User: This site asks a small binder to do two jobs at once: cover greasy strand surface lined with valine, alanine, isoleucine and phenylalanine, and answer the charged lysine, arginine and glutamate side chains around it. I want to learn which binder residues suit it, one candidate at a time.
The target is a SnoaL-like domain protein from Roseobacteraceae: MPPKVIRKAEGRARHEARAEDIALALMGVGPLPCDMFAVDATWERGTEVPAAGRSAIVKIFEDLTAPDTITVDQVVSHGKAASVSGRLTRGTQSRIFCHVIRHTNETATKIAQVVSFEHSGGRNGI
The starting binder, a 66-residue minibinder, is: GYRLVGEDPADYTIERDDNILFIRRKDRPRLPPYVVILDDEGEPLLTVGPDRRGRIRFDPRVRPVN

Computed backbone of the complex, before any changes:
Amino acid sequence: MPPKVIRKAEGRARHEARAEDIALALMGVGPLPCDMFAVDATWERGTEVPAAGRSAIVKIFEDLTAPDTITVDQVVSHGKAASVSGRLTRGTQSRIFCHVIRHTNETATKIAQVVSFEHSGGRNGI
Amino acid sequence: GYRLVGEDPADYTIERDDNILFIRRKDRPRLPPYVVILDDEGEPLLTVGPDRRGRIRFDPRVRPVN
């Protein structure tokens, strides 16, 4: 069963839509060509040892498991940076996530760095 | 520069790349950094980082230093 993807953004700017697609792919939803990452890109996920280099990142993609549902709540894009946050479910588990994406340049041609946050529950403090 | 509100500057580092700040606690190297996206005026558009348990916080804990 493909995951249910909920997006709020009919009317998102092109860079925001791109950031959203990247974040979904980082969660196992939809494709992302491997060469979208710079050769020396990094991906830091929570307390995991950061993945250094495109090759290491590709190996992570091979192990990603798509959520049952994923909802994108907020997208921020400015300059080389973007942030995508939202909620997902896996079985009976609810989780929240945030991906911060740094591109190599302002035209967003390649991903230089990702810092990802994900944890269980929807009980985060305000 | 910038500071984490309520934190001793000796306890963290700040690295800046263009309009992004990365702020890491020196005593918690396994926690992800606070990440800040800045606007053209240098004001935070987004701040995200871990609380003490590693949960996601979006509050504005980062402020410019005069």
């Amino acid at each position: 069963m493909p995951p249910k993807v909920i997006r709020k953004a009919e009317g998102r700017a092109r860079h925001e839509a791109r950031a959203e697609d990247i974040a979904l792919a980082l969660m196992g939803v939809g494709p992302l060509p491997c060469d979208m990452f710079a050769v020396d890109a990094t991906w830091e996920r929570g307390t995991e040892v950061p993945a250094a280099g495109r090759s290491a990142i590709v190996k992570i993609f091979e192990d990603l498991t798509a959520p049952d549902t994923i909802t994108v709540d907020q997208v921020v894009s400015h300059g080389k940076a973007a942030s995508v946050s939202g909620r997902l479910t896996r079985g009976t588990q609810s989780r929240i996530f945030c991906h911060v994406i740094r591109h190599t340049n302002e035209t967003a041609t390649k991903i230089a760095q990702v810092v990802s946050f994900e944890h269980s529950g929807g009980r985060n403090g305000i | 520069g910038y500071r984490l509100v309520g934190e001793d500057p000796a306890d963290y580092t700040i690295e800046r790349d263009d309009n992004i700040l990365f702020i890491r606690r020196k005593d918690r190297p396994r926690l992800p950094p606070y990440v800040v996206i800045l606007d053209d005026e240098g004001e935070p558009l987004l701040t995200v980082g871990p609380d003490r348990r590693g949960r996601i916080r979006f509050d504005p804990r980062v402020r410019p230093v005069n």

Model: Every verdict on binding here is a prediction drawn from a modelled interface; the structures are computed too, and nothing is measured. In the starting model, binder residues Ile37, Val48 and Ile56 cover apolar target surface, while Asp17 pairs with the target's Lys80 and Arg102, and Arg24 with its Glu44. The start is the first incumbent, and each candidate is compared with the incumbent of its moment.

User: I'm deciding whether to order the Arg55Glu variant. Residue 55 is on the binder's last strand. Does it bind better or worse than the incumbent?

Model: Worse; predicted binding drops. Arg55 lies against the target's His119, and Glu55 still does, so the contact itself doesn't explain the loss. What changes is the charge, from positive to negative, and I infer that this spot suits a positive side chain better. The starting design stays the incumbent.

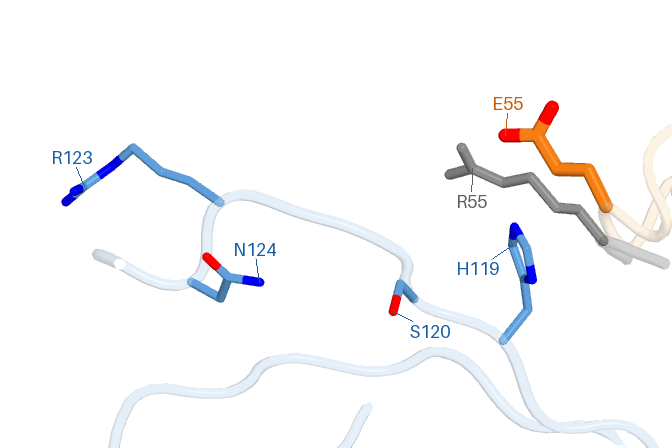
Arg55Glu in close-up, old side chain gray and new one orange, with target residues His119, Ser120, Arg123 and Asn124 in blue. In every panel, a dashed line is a polar contact in that particular model; the description keeps to bonds found in a majority of the models.

User: Consider Arg24Lys, on the binder's third strand. The positive charge is kept. Does it raise, lower or preserve binding?

Model: It lowers it, by prediction. Arg24 forms a salt bridge with the target's Glu44; Lys24 loses that bridge and keeps only a faint contact. Charge alone seems not to be enough here, probably because arginine's larger charged group holds the glutamate more readily. The incumbent keeps Arg24.

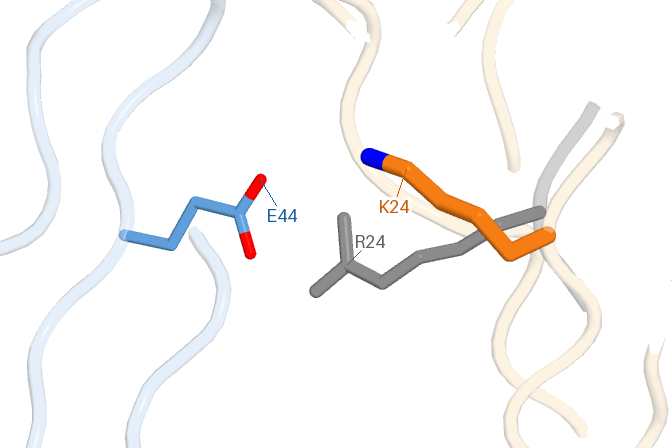
Arg24Lys in close-up, with target residue Glu44.

User: Is Asp18Glu a favourable mutation? It lengthens an acidic side chain in a binder loop.

Model: Yes, favourable, according to the model. Asp18 touches the target's Lys80 without a salt bridge; Glu18 keeps the contact and adds the bridge. Nearby, Asp17 now also packs against Lys80, Asn19 hydrogen-bonds to that residue's backbone, and Phe22 reaches the target's Arg102. The extra length probably helps the acid meet the lysine, although the target's Glu106, a like charge, remains close. Glu18 is carried forward in the new incumbent.

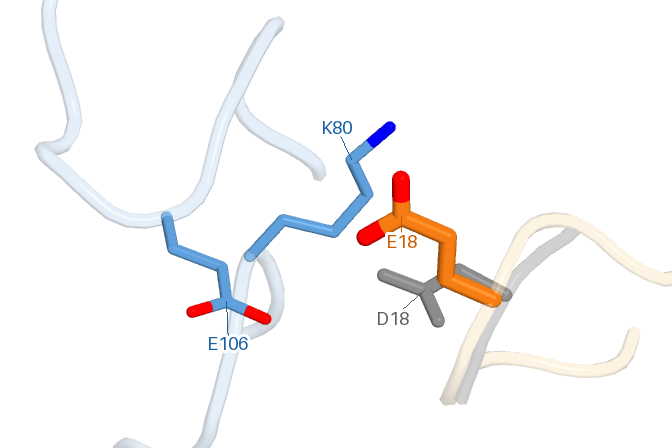
Asp18Glu in close-up, with target residues Lys80 and Glu106.

User: Next candidate: Ile37Thr, in the middle of the interface on strand 4. Better or worse than the incumbent?

Model: Much worse; a large drop in binding is predicted. Ile37 packs against the target's Ala81 and Ala82. With Thr37 the model no longer places the binder reliably, so no new contacts can be read. Threonine is smaller and more polar, which likely suits this alanine surface poorly. Ile37 stays.

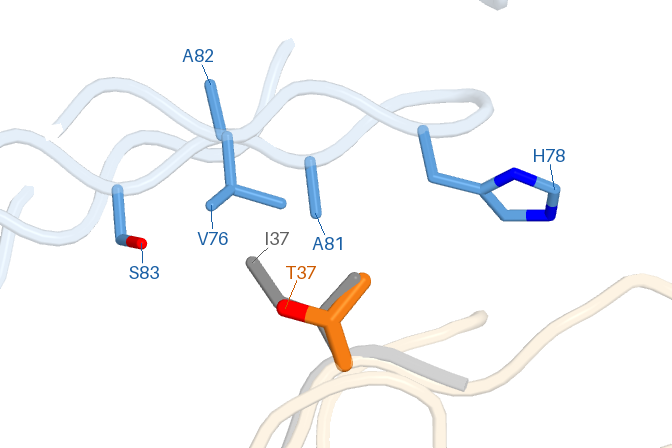
Ile37Thr in close-up, with target residues Val76, His78, Ala81, Ala82 and Ser83.

User: Back to strand 3 with Arg24Leu, which swaps the charge for a greasy side chain. Does it raise, lower or preserve binding?

Model: It lowers it sharply, by prediction. Arg24's salt bridge with the target's Glu44 has no possible replacement in leucine, and the variant gets no dependable placement at the site. An uncharged side chain probably leaves Glu44 unanswered. Together with the lysine candidate, this suggests that the position needs arginine's charge and its particular shape. The incumbent is unchanged.

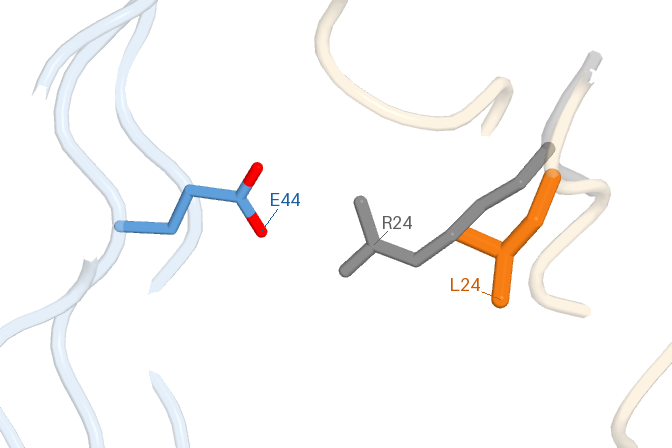
Arg24Leu in close-up, the variant laid onto the earlier design's pose, with target residue Glu44.

User: Is Pro32Leu favourable? Residue 32 is in the loop leading into strand 4.

Model: Yes, a favourable mutation in the predictions. Pro32 packs against the target's Gly46 and Phe117. Leu32 keeps both and also covers Glu44 and Val115, while the binder's Val35 gains packing on Phe117. Leucine's longer apolar side chain probably covers more of this greasy patch. Leu32 joins Glu18 in the new incumbent.

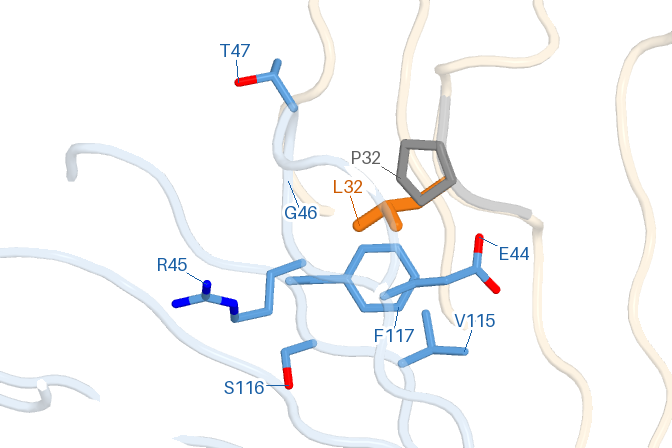
Pro32Leu in close-up, with target residues Glu44, Arg45, Gly46, Thr47, Val115, Ser116 and Phe117.

User: I'm weighing Phe58Leu, in the loop after the last strand. Better or worse?

Model: Worse; binding is expected to drop. Phe58 packs on the target's Ser85 and Cys98, whereas Leu58 holds no lasting contact with the target. Leucine is still greasy, so the likely shortfall is the size and flatness of the lost aromatic ring. Phe58 stays in the incumbent.

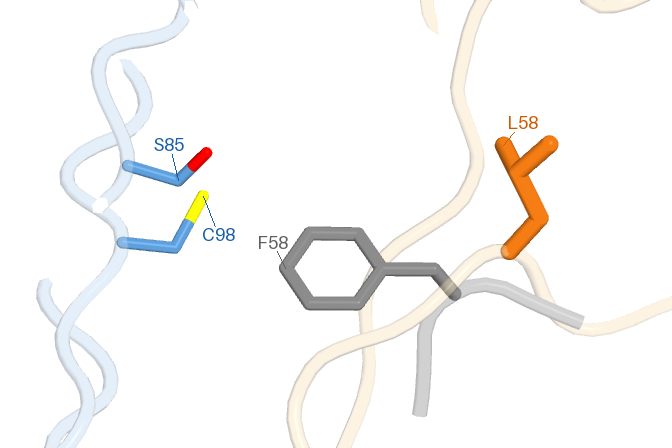
Phe58Leu in close-up, with target residues Ser85 and Cys98.

User: Consider Gly49Pro, at the end of strand 5. What does it do to binding?

Model: It lowers it greatly, by prediction. Residue 49 itself only grazes the target's Phe117, before and after. The changes are around it: Val35 loses Val115, Arg55 loses His119, and Leu46 trades Ser83 for Val76, though Val48 gains Val100. Proline is rigid where glycine is flexible, so a disturbed backbone is a plausible cause. Gly49 remains.

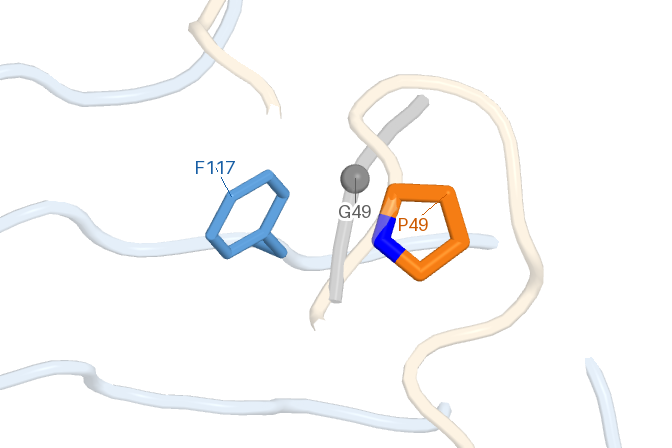
Gly49Pro in close-up, with target residue Phe117.

User: Now a triple candidate: Glu18Asp/Leu32Thr/Arg53Asp, all in loops. Is it favourable?

Model: No, strongly unfavourable in the predictions. Asp18 still touches the target's Lys80 but loses the salt bridge, and the neighbouring contacts that came with Glu18 go too. Thr32 keeps Leu32's contacts, adds Arg45 and gains a backbone-to-backbone hydrogen bond with Gly46. Residue 53 has no steady contact either way. Threonine is less greasy than leucine, which may matter, but the mutations come together and none can be blamed alone. The incumbent stands.

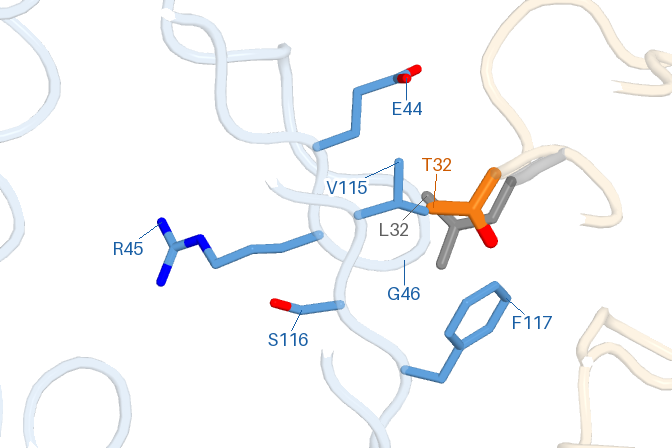
Leu32Thr in close-up, with target residues Glu44, Arg45, Gly46, Val115, Ser116 and Phe117.

User: Another triple: Leu32Tyr/Leu38Tyr/Leu46Met. Better or worse than the incumbent?

Model: Far worse, as modelled. In the incumbent, Leu32 covers the target's Glu44, Gly46, Val115 and Phe117, Leu46 packs on Ser83, and Leu38 only brushes His78. The triple variant has no trustworthy pose, so its contacts can't be compared. Two bulky, partly polar tyrosines may fit poorly where leucines sit, but which mutation does the harm is unknown. All three leucines stay.

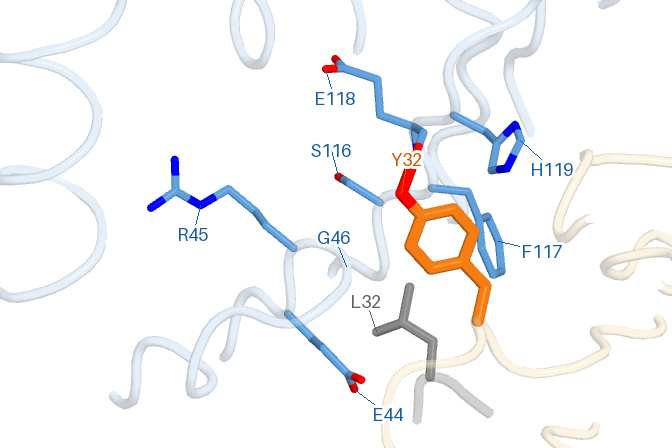
Leu32Tyr in close-up, with target residues Glu44, Arg45, Gly46, Ser116, Phe117, Glu118 and His119.

User: Consider Arg3Glu/Leu31Arg/Phe58Trp: one change on strand 1 and two in loops. Does the set raise, lower or preserve binding?

Model: It raises it, by prediction. Trp58 keeps Phe58's packing on the target's Ser85 and Cys98. Residues 3 and 31 have no steady target contact before or after. Elsewhere, Leu46 gains Val76 while Val35 loses Phe117. A larger aromatic at 58 may help, but nothing here separates the three mutations, so the credit stays shared. All three enter the new incumbent, beside Glu18 and Leu32.

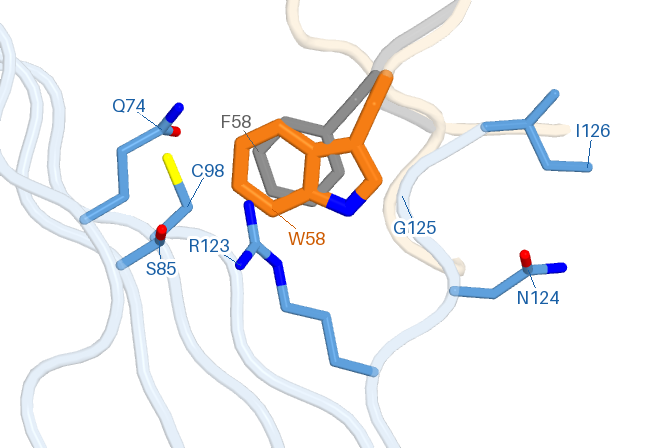
Phe58Trp in close-up, with target residues Gln74, Ser85, Cys98, Arg123, Asn124, Gly125 and Ile126.

User: Is Arg55Leu favourable? It puts a greasy side chain on the last strand, near greasy target residues.

Model: No, the model calls it highly unfavourable. Arg55 touches only the target's His119, whereas Leu55 also packs on Ile96, Cys98 and Phe117. But neighbouring Ile56 loses Phe97, Phe117 and its backbone hydrogen bond to His119. Leu55 may gain its contacts at Ile56's expense. Like Glu55, it also lacks the positive charge. Arg55 stays in the incumbent.

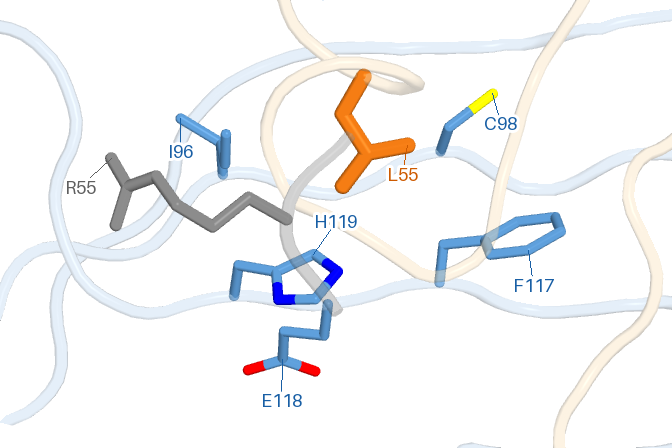
Arg55Leu in close-up, the old binder laid onto the new pose, with target residues Ile96, Cys98, Phe117, Glu118 and His119.

User: One residue along, Ile56Leu is a subtle swap. Better or worse?

Model: Worse; predicted binding drops. Ile56 packs on the target's Ile96, Phe97, Phe117 and His119, and its backbone hydrogen-bonds to His119. Leu56 keeps that bond and most of the packing, but trades Phe97 for Cys98. The two side chains match in size and greasiness, so the difference is probably one of shape. Ile56 remains.

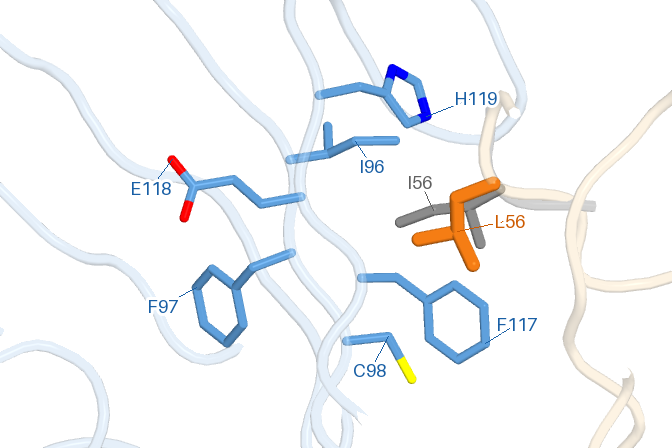
Ile56Leu in close-up, with target residues Ile96, Phe97, Cys98, Phe117, Glu118 and His119.

User: Consider Leu46Gly on strand 5, which removes the side chain altogether. What happens to binding?

Model: It falls a long way, in the predictions. Leu46 packs on the target's Val76 and Ser83; Gly46 in the binder has no side chain to do so, and the model finds no reliable pose. Losing that apolar cover is the likely cause. The incumbent keeps Leu46.

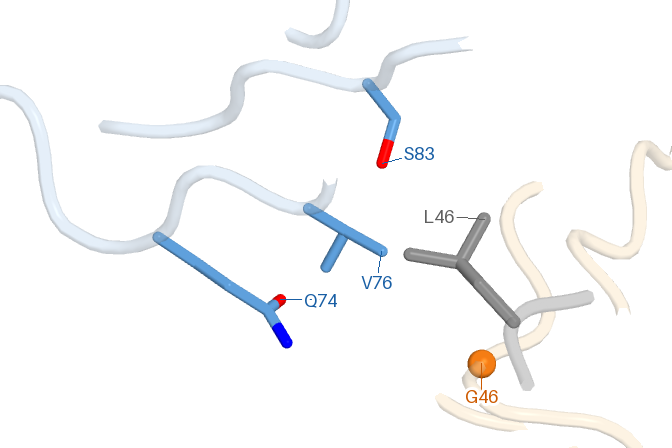
Leu46Gly in close-up, with target residues Gln74, Val76 and Ser83.

User: A polar triple: Arg24Glu/Ile37Asn/Asp40Glu, on strands 3 and 4 and the loop after them. Is it favourable?

Model: No, very unfavourable, by prediction. The incumbent has Arg24 bridging to the target's Glu44, Ile37 packing on Ala81 and Ala82, and Asp40 hydrogen-bonding to His78. The variant has no dependable pose to compare. Glu24 would set like charge against Glu44, and Asn37 would put a polar group against alanines; either could hurt, but the shares can't be divided. Nothing is carried forward.

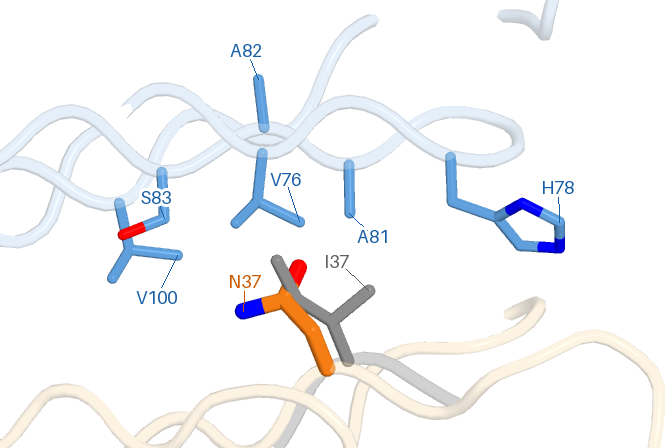
Ile37Asn in close-up, the variant laid onto the earlier design's pose, with target residues Val76, His78, Ala81, Ala82, Ser83 and Val100.

User: What about Leu32Pro, which restores the original loop residue? Better or worse than the incumbent?

Model: Worse; binding is predicted to drop. Leu32 covers the target's Glu44, Arg45, Gly46, Val115 and Phe117, while Pro32 keeps only Gly46 and Phe117. This agrees with the earlier proline-to-leucine result: the longer apolar side chain probably gives better cover. Leu32 stays.

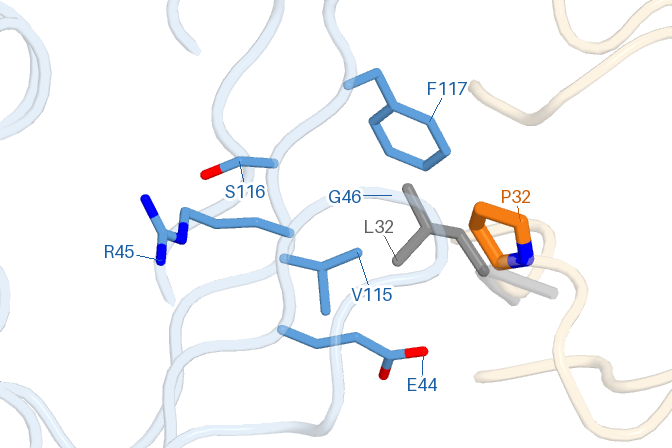
Leu32Pro in close-up, with target residues Glu44, Arg45, Gly46, Val115, Ser116 and Phe117.

User: And Glu18Asp alone, restoring the original acid? Does it raise, lower or preserve binding?

Model: It preserves it, about the same by prediction. Asp18 still touches the target's Lys80 but loses the salt bridge, and Asp17 loses its packing there. Either acid seems tolerable in this background, perhaps because both keep the negative charge near the lysine. The gain first seen with Glu18 may therefore depend on context. The incumbent keeps Glu18.

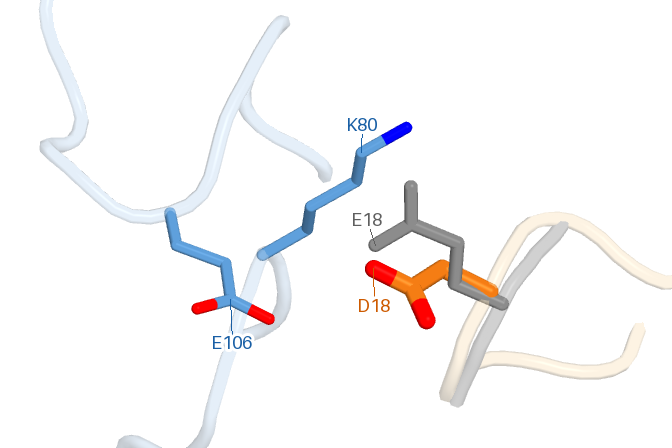
Glu18Asp in close-up, with target residues Lys80 and Glu106.

User: Those are all the candidates. Which design is the overall best, and what does this target want from a binder?

Model: The overall best is the last incumbent, the start plus Arg3Glu/Asp18Glu/Leu31Arg/Pro32Leu/Phe58Trp, predicted to bind far better than the start: GYELVGEDPADYTIERDENILFIRRKDRPRRLPYVVILDDEGEPLLTVGPDRRGRIRWDPRVRPVN

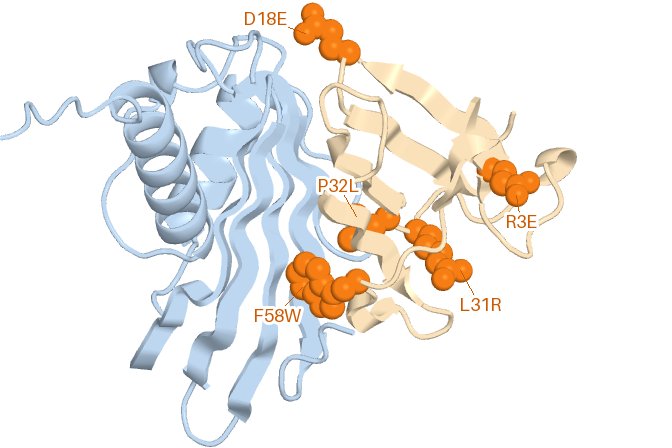
The whole final complex, target pale blue and binder pale orange, with the side chains that differ from the start as orange spheres.

User: Which positions carry the interface, and what should I avoid?

Model: The predictions favor a greasy centre with well-placed charges around it. At 37, keep isoleucine against Ala81 and Ala82; threonine alone fails badly. At 46, keep an apolar side chain such as leucine, since glycine is far worse. At 56, isoleucine is preferred even to leucine. At 32, leucine beats proline in both directions of the swap, while threonine and tyrosine appear only in failed combinations.

For charge, keep arginine at 24 to meet Glu44: lysine is worse and leucine much worse. Keep arginine at 55 too, where both glutamate and leucine lose, though the contacts don't fully say why. At 18, use an acid facing Lys80; glutamate's edge over aspartate is uncertain. Asp17 also pairs with Lys80 and Arg102, but it is never varied.

At 58, use an aromatic side chain; leucine loses its hold, and tryptophan's advantage over phenylalanine isn't isolated. Avoid proline at 49, polar swaps in the greasy centre, and judging a mutation by added contacts alone: Leu55 gains several and is still predicted to bind far worse.